# Designing a minibinder against S-adenosylmethionine decarboxylase

Target, S-adenosylmethionine decarboxylase: MKNIAPEIFRQRLMVEGFYTITVTREKLDTYLRELAQHLELKIYGDPIIFSPASGMGKEENQGFDAFVPLIDSGISAYVWSAHKFFSIVIYTCKGFDEGKAIAYTKDFFKTTVDVEMMSF

Starting binder: SLLDRDYRLVGPSEQEGPNGKRIFQVKAERRDDPSVKRSKVWTAATEEERAAARARMLALADELRRRQ

Predicted complex (target, then binder):
Amino acid sequence: MKNIAPEIFRQRLMVEGFYTITVTREKLDTYLRELAQHLELKIYGDPIIFSPASGMGKEENQGFDAFVPLIDSGISAYVWSAHKFFSIVIYTCKGFDEGKAIAYTKDFFKTTVDVEMMSF
Amino acid sequence: SLLDRDYRLVGPSEQEGPNGKRIFQVKAERRDDPSVKRSKVWTAATEEERAAARARMLALADELRRRQ
């Protein structure tokens, strides 16, 4: 990917895989907060979690679209409940440890099939 | 995957991680665009698990070196 703005620091990590736990709104809120904490990234506001099929608060055979704003950018998370699939993007203008991000994500979601990741 | 011929080794590494686990990692970058990177990560808590994870990390790193 061409870096068209080399003077602006950006670190971007995508991690995706299949979870084995039950993912609820509360679990996803906890994940986003704890992930940010482990990466030493400060949260700017509470996680925003939306479940499109039910509107607010219902988690039937749906998924989640989630975002936690950080002082230095944000973390997005997407969950497909029927497939037990997650995909997250960490986008920062402050450096973070990608190994810790991947490790924590695997541990939290109790993945058994290896995750896929790419930084770009 | 990291074993794709399009990737070359940046290096294996270890570090302490959360929840009493050690993190073992192999990182690689695309040959035609080094800004694109992939990694394989193992975590391990017990000494036996750590020895196994380290062995897997080193074996993958050796495989990638052979492809350079």
């Amino acid at each position: 990917m061409k870096n068209i703005a080399p003077e602006i620091f950006r670190q971007r990590l995508m991690v995706e895989g299949f979870y084995t736990i039950t993912v609820t709104r509360e679990k996803l809120d906890t994940y986003l907060r704890e992930l940010a904490q482990h990466l030493e990234l400060k949260i700017y506001g509470d996680p925003i979690i939306f479940s499109p099929a039910s509107g607010m608060g219902k988690e039937e055979n749906q998924g989640f679209d989630a975002f936690v704003p950080l002082i230095d950018s944000g973390i997005s998370a997407y969950v497909w409940s029927a497939h037990k699939f997650f995909s997250i993007v960490i986008y920062t203008c402050k450096g973070f440890d990608e190994g810790k991000a991947i490790a924590y994500t695997k541990d939290f979601f109790k993945t058994t099939v290896d995750v896929e990741m790419m930084s770009f | 995957s990291l074993l794709d011929r399009d990737y070359r080794l940046v290096g294996p590494s270890e570090q302490e991680g959360p929840n009493g686990k050690r993190i073992f990692q192999v990182k690689a970058e695309r040959r035609d665009d080094p800004s694109v990177k992939r990694s394989k990560v193992w975590t391990a808590a017990t000494e036996e698990e750590r020895a196994a994870a380290r062995a897997r990390m080193l074996a993958l790193a050796d495989e990638l070196r052979r492809r350079q």

All structures and binding effects were predicted by computer, not measured.

## 1. p.Ile23Val + p.Gln25Leu

After p.Ile23Val + p.Gln25Leu, the binder likely bound far more loosely than the starting design, which remained the reference. On the binder's second strand, Ile23 had rested against the target's Gly99, Lys100 and Ala103, while Gln25 only grazed Gly99. The variant could not be placed reliably. Valine, one carbon shorter, may have underfilled the contact, but the edits were not separated.

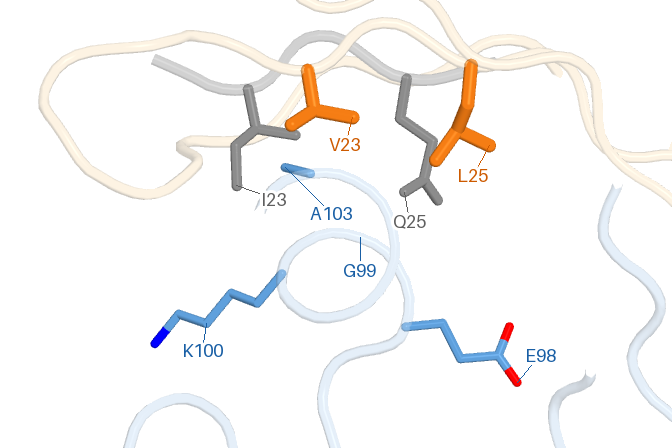
Binder edits p.Ile23Val + p.Gln25Leu, with old side chains in gray, new ones in orange, and target Glu98, Gly99, Lys100 and Ala103 in blue. Only one of the repeated predictions is pictured each time, with dashes for its possible hydrogen bonds; some don't hold up in repeat predictions, and the text doesn't count them.

## 2. p.Pro18Ser + p.Lys40His

Introduced into the binder, p.Pro18Ser + p.Lys40His lowered predicted affinity and was dropped. Pro18, on the first strand, had leaned on target His38, and Lys40, on the third, had formed a salt bridge with target Asp114. No dependable complex emerged. Serine offers less nonpolar surface and histidine is mostly uncharged, so either contact could have suffered.

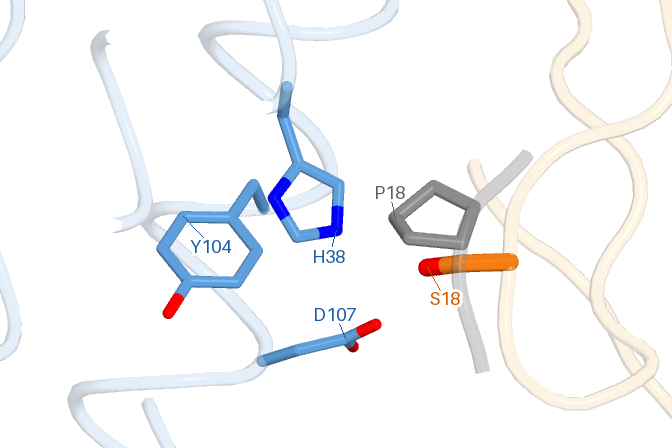
Binder edit p.Pro18Ser, with target His38, Tyr104 and Asp107.

## 3. p.Lys21Arg + p.Lys37Thr

In the model, p.Lys21Arg + p.Lys37Thr appeared to compromise binding severely and was rejected. Second-strand Lys21 had paired with target Asp107, and third-strand Lys37 had made a backbone-to-backbone hydrogen bond with target Ser119. The new binding mode was uncertain. Arginine preserves charge whereas threonine removes it, making position 37 the likelier suspect.

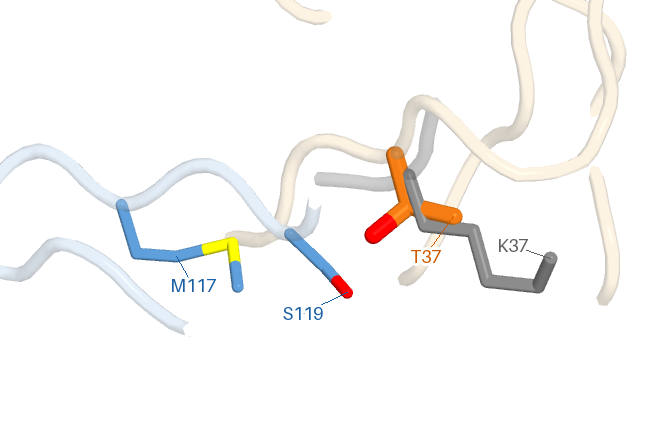
Binder edit p.Lys37Thr, with target Met117 and Ser119.

## 4. p.Lys37Asp

The binder bearing p.Lys37Asp was predicted to stick far worse than the reference, which stood. No trustworthy pose was found. Aspartate can still supply the backbone bond to target Ser119, so that contact alone did not explain the loss. Reversing the charge near acidic target residues may have been responsible.

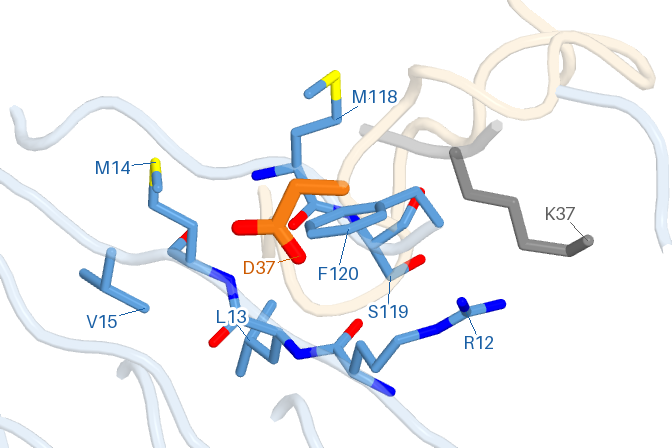
Binder edit p.Lys37Asp laid onto the reference pose, with target Arg12, Leu13, Met14, Val15, Met118, Ser119 and Phe120.

## 5. p.Lys37Gln + p.Arg38Asp

For p.Lys37Gln + p.Arg38Asp, the computed verdict was a large loss, and neither edit was kept. Binder Arg38 had formed a salt bridge with target Glu116 and a hydrogen bond to the backbone of target Met117. The variant's placement was unresolved. It removed two positive charges from the third strand and added a negative one, which plausibly repelled Glu116.

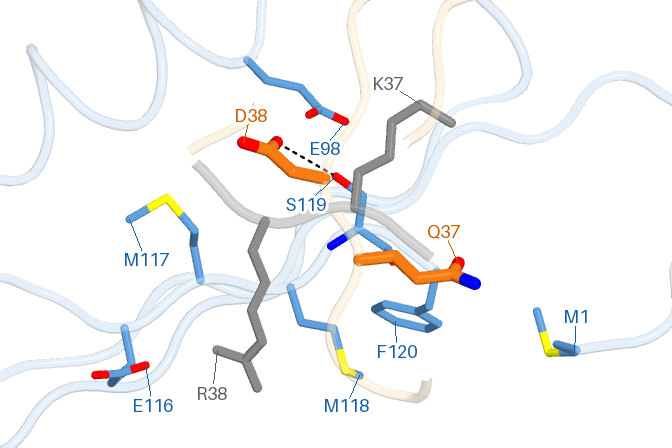
Binder edits p.Lys37Gln + p.Arg38Asp, with target Met1, Glu98 and Glu116 through Phe120.

## 6. p.Pro18Met + p.Asp33Tyr

After p.Pro18Met + p.Asp33Tyr, the binder likely bound much more weakly, leaving the reference unchanged. Pro18 had met target His38, and Asp33, in a binder loop, had hydrogen-bonded to the backbone of target Met1. No credible arrangement was obtained. Losing proline's rigidity or exchanging a compact carboxylate for a bulky ring could each have contributed.

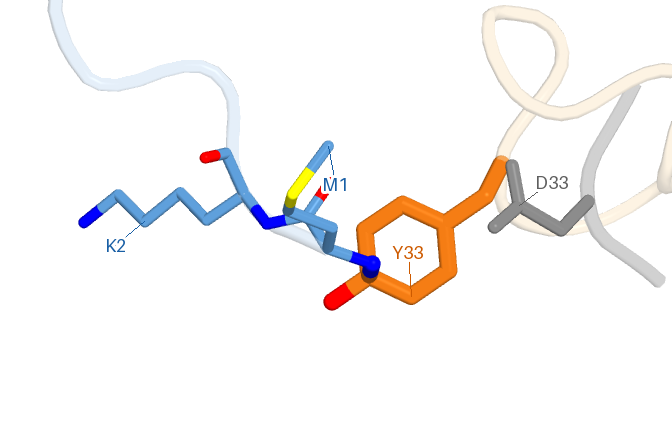
Binder edit p.Asp33Tyr, with target Met1 and Lys2.

## 7. p.Ser35Ala

Introduced alone, p.Ser35Ala improved predicted affinity, and this variant became the reference. In the binder's loop, Ser35 had brushed the target's Met1, Ser119 and Phe120; alanine brushed only the last two. These faint contacts did not explain the gain. Shedding a hydroxyl with no partner on the target may have helped.

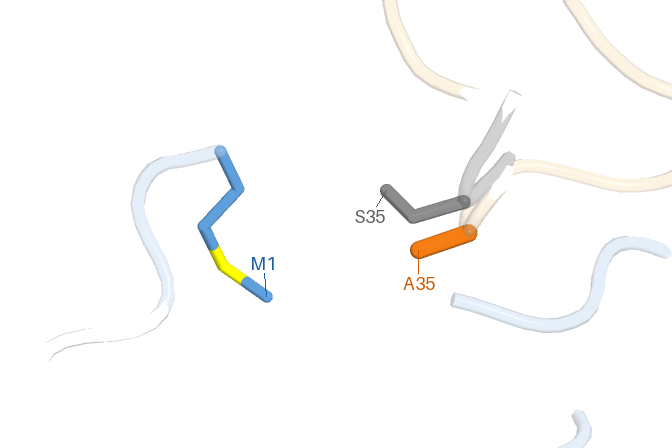
Binder edit p.Ser35Ala, with target Met1.

## 8. p.Glu16Gln + p.Gln25Arg

By calculation, p.Glu16Gln + p.Gln25Arg appeared to weaken binding greatly and was discarded. First-strand position 16 skimmed target Lys100 before and after. Arg25 gained a salt bridge with target Glu98, and binder Ser39 settled against target Met117. However, binder Gln15 lost its packing with target Lys100, as did binder Val41 with target Ala103. The new charge pair may have come at the expense of the overall fit.

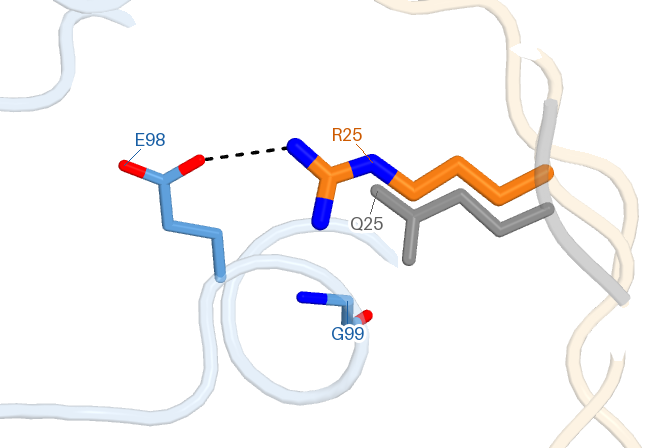
Binder edit p.Gln25Arg, with target Glu98 and Gly99.

## 9. p.Val36Gln + p.Arg38Met

The binder bearing p.Val36Gln + p.Arg38Met was expected to hold less well than the reference and was set aside. Loop residue Val36 had nestled against target Met118, whereas polar glutamine made only glancing contacts. Uncharged Met38 gave up the salt bridge to target Glu116. Binder Ser39 again met target Met117, apparently too little to compensate.

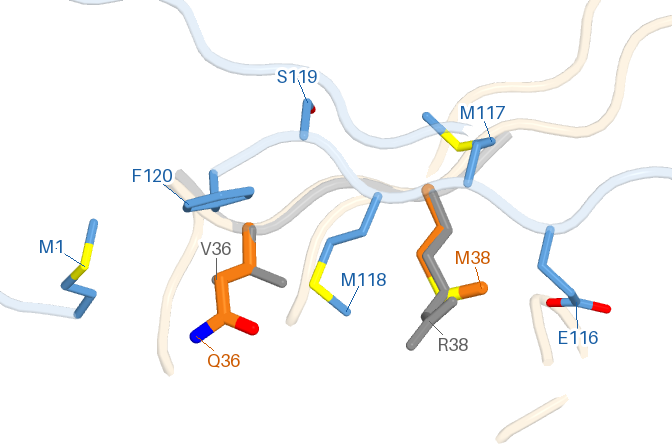
Binder edits p.Val36Gln + p.Arg38Met, with target Met1 and Glu116 through Phe120.

## 10. p.Ala35Arg

For p.Ala35Arg, the predicted verdict was a heavy loss, so alanine stayed. It had lain lightly against the target's Ser119 and Phe120, while the arginine variant had no well-defined pose. In this reference, a long cation may have been hard to accommodate near the target's Arg10 and Arg12.

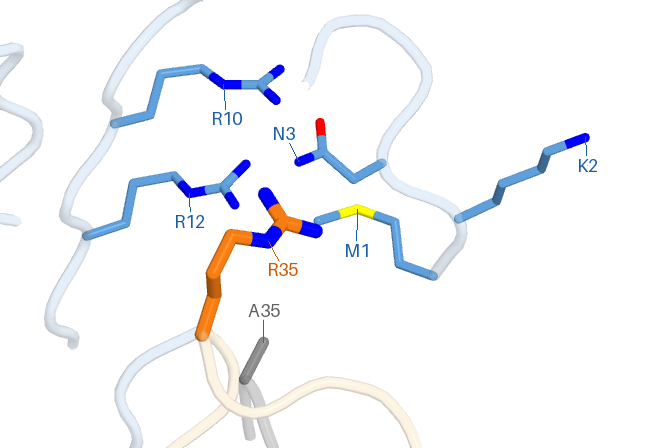
Binder edit p.Ala35Arg, with target Met1, Lys2, Asn3, Arg10 and Arg12.

## 11. p.Ala35Met

After p.Ala35Met, the binder likely bound far less tightly, and the reference was retained. Again the complex could not be modelled with confidence. Methionine is neutral, so charge could not account for both losses at this loop position. Extra bulk seemed poorly tolerated, at least in this background.

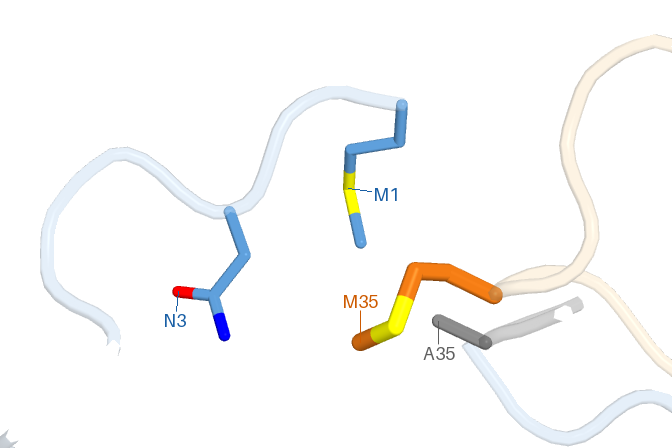
Binder edit p.Ala35Met, with target Met1 and Asn3.

## 12. p.Arg38His + p.Ser39Val

Introduced together, p.Arg38His + p.Ser39Val sharply reduced predicted affinity and went no further. Arg38 had bridged to target Glu116, and its strand neighbor Ser39 had just reached the target's Ile102 and Met117. The variant's position remained doubtful. Histidine lacks arginine's reach and dependable charge, and branched valine may have crowded the interface.

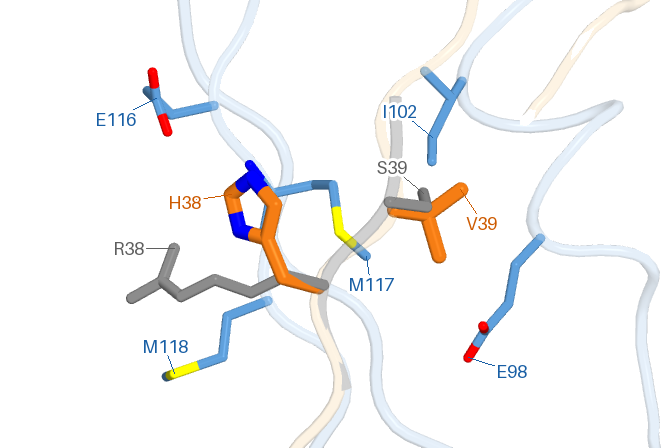
Binder edits p.Arg38His + p.Ser39Val, with target Glu98, Ile102, Glu116, Met117 and Met118.

## 13. p.Gln25Arg + p.Ser39Met

In the prediction, p.Gln25Arg + p.Ser39Met appeared to damage binding badly and was not adopted. Gln25 had only marginal contact with target Gly99, as did Ser39 with target Ile102 and Met117. No convincing pose resulted. Both edits added bulk, suggesting that light contact need not mean spare room.

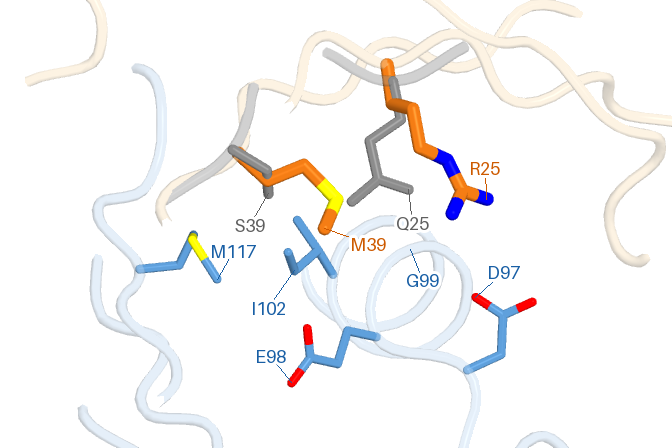
Binder edits p.Gln25Arg + p.Ser39Met, with target Asp97, Glu98, Gly99, Ile102 and Met117.

## 14. p.Gln15Arg + p.Lys37Arg

The binder bearing p.Gln15Arg + p.Lys37Arg was predicted to stick better than the reference and replaced it. On the first strand, Gln15 had hydrogen-bonded to target Asp97 and rested on Lys100; Arg15 instead formed a salt bridge with Asp97. Arg37 kept the backbone bond to target Ser119, lay against that residue, and added a salt bridge to target Glu98.

Binder Pro18 also gained packing with the target's Lys100 and Tyr104, and binder Ser39 with its Met117. Two long cations plausibly suited the adjacent acids, though neither edit was tested alone.

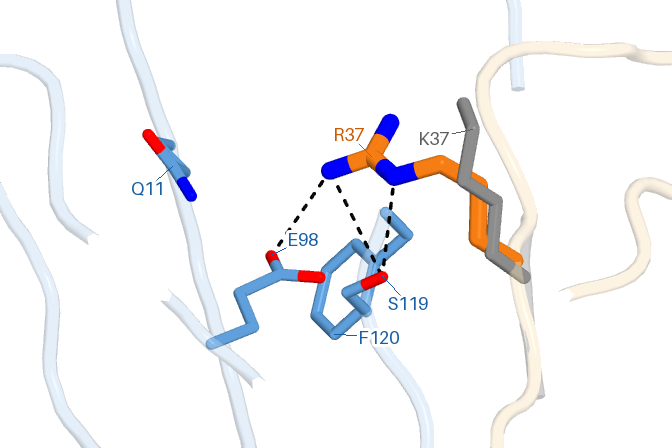
Binder edit p.Lys37Arg, with target Gln11, Glu98, Ser119 and Phe120.

## 15. p.Ile23Met + p.Ala35Arg

For p.Ile23Met + p.Ala35Arg, the computed verdict was a gain, and the variant became the reference. Ile23 had by then covered only the target's Lys100 and Ala103; flexible methionine reached Gly99 too. Binder Pro18 gained contact with Ala103. Where alanine had scarcely met the target, Arg35 lay against Asn3 and hydrogen-bonded to the Met1 backbone, while binder Asp33 lost its own bond there.

Arg35 also sat near the like charges of target Arg10 and Arg12, and had been strongly unfavorable in variant 10. Either the changed background accommodated it or Met23 outweighed its cost.

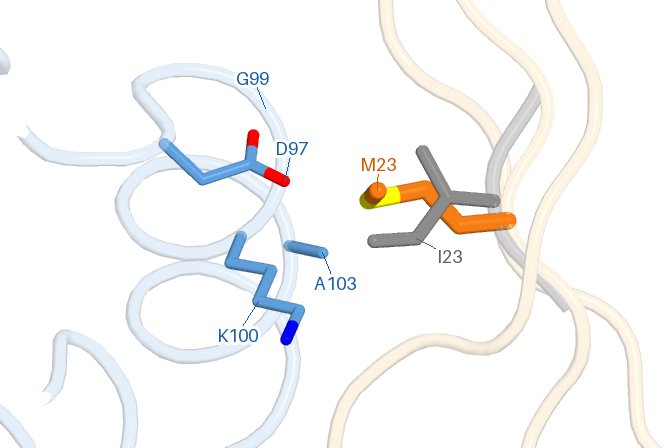
Binder edit p.Ile23Met, with target Asp97, Gly99, Lys100 and Ala103.

## 16. p.Met23Thr + p.Lys40Gly

After p.Met23Thr + p.Lys40Gly, the binder likely bound much more loosely, so the reference stayed. The variant could not be positioned with any certainty. Short, polar threonine probably covered the target's Gly99, Lys100 and Ala103 poorly. Glycine could not keep the salt bridge to target Asp114 and may also have loosened the binder's strand.

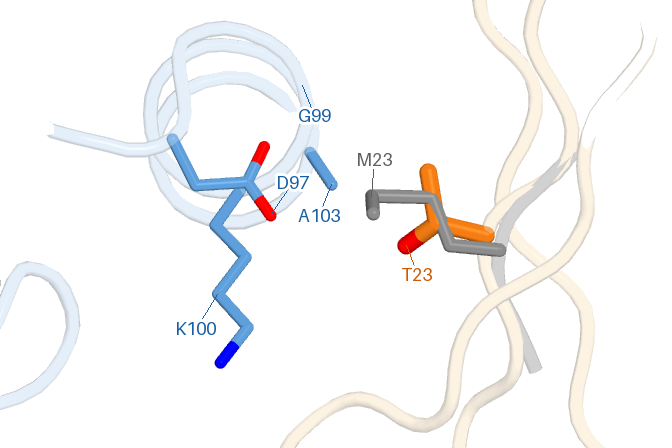
Binder edit p.Met23Thr laid onto the reference pose, with target Asp97, Gly99, Lys100 and Ala103.

## What the predictions favor

Variant 15 was best overall, carrying p.Gln15Arg + p.Ile23Met + p.Ser35Arg + p.Lys37Arg. It was predicted to bind far better than the start, with a confidently modelled interface.

Final binder: SLLDRDYRLVGPSEREGPNGKRMFQVKAERRDDPRVRRSKVWTAATEEERAAARARMLALADELRRRQ

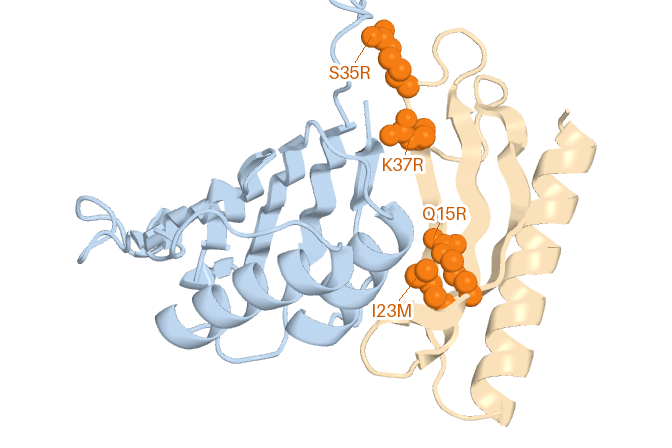
The final complex, with the target in pale blue, the binder in pale orange, and side chains differing from the start as orange spheres.

The predictions favored long, positive side chains facing the target's acids: binder Arg15 with Asp97, Arg37 with Glu98, Lys21 with Asp107, and Lys40 with Asp114. Binder Asn19 added a hydrogen bond to Asp107. Against the target helix spanning Gly99 to Tyr104, they favored nonpolar surface from binder Pro18, Met23 and Val41, assisted by Thr43.

The binder's third strand also relied on the main chain, with Arg37 bonding to target Ser119 backbone to backbone and Arg38 to the backbone of target Met117. Arg38 finally rested on target Met118 without its earlier salt bridge, and small Ser39 lay against Met117.

Changes to avoid, mostly judged from paired edits, were removing positive charge at binder positions 37, 38 or 40, shortening 23, enlarging 39, and replacing Pro18 or Gln25. At position 35, alanine helped on its own, while a large side chain was tolerated only alongside other edits.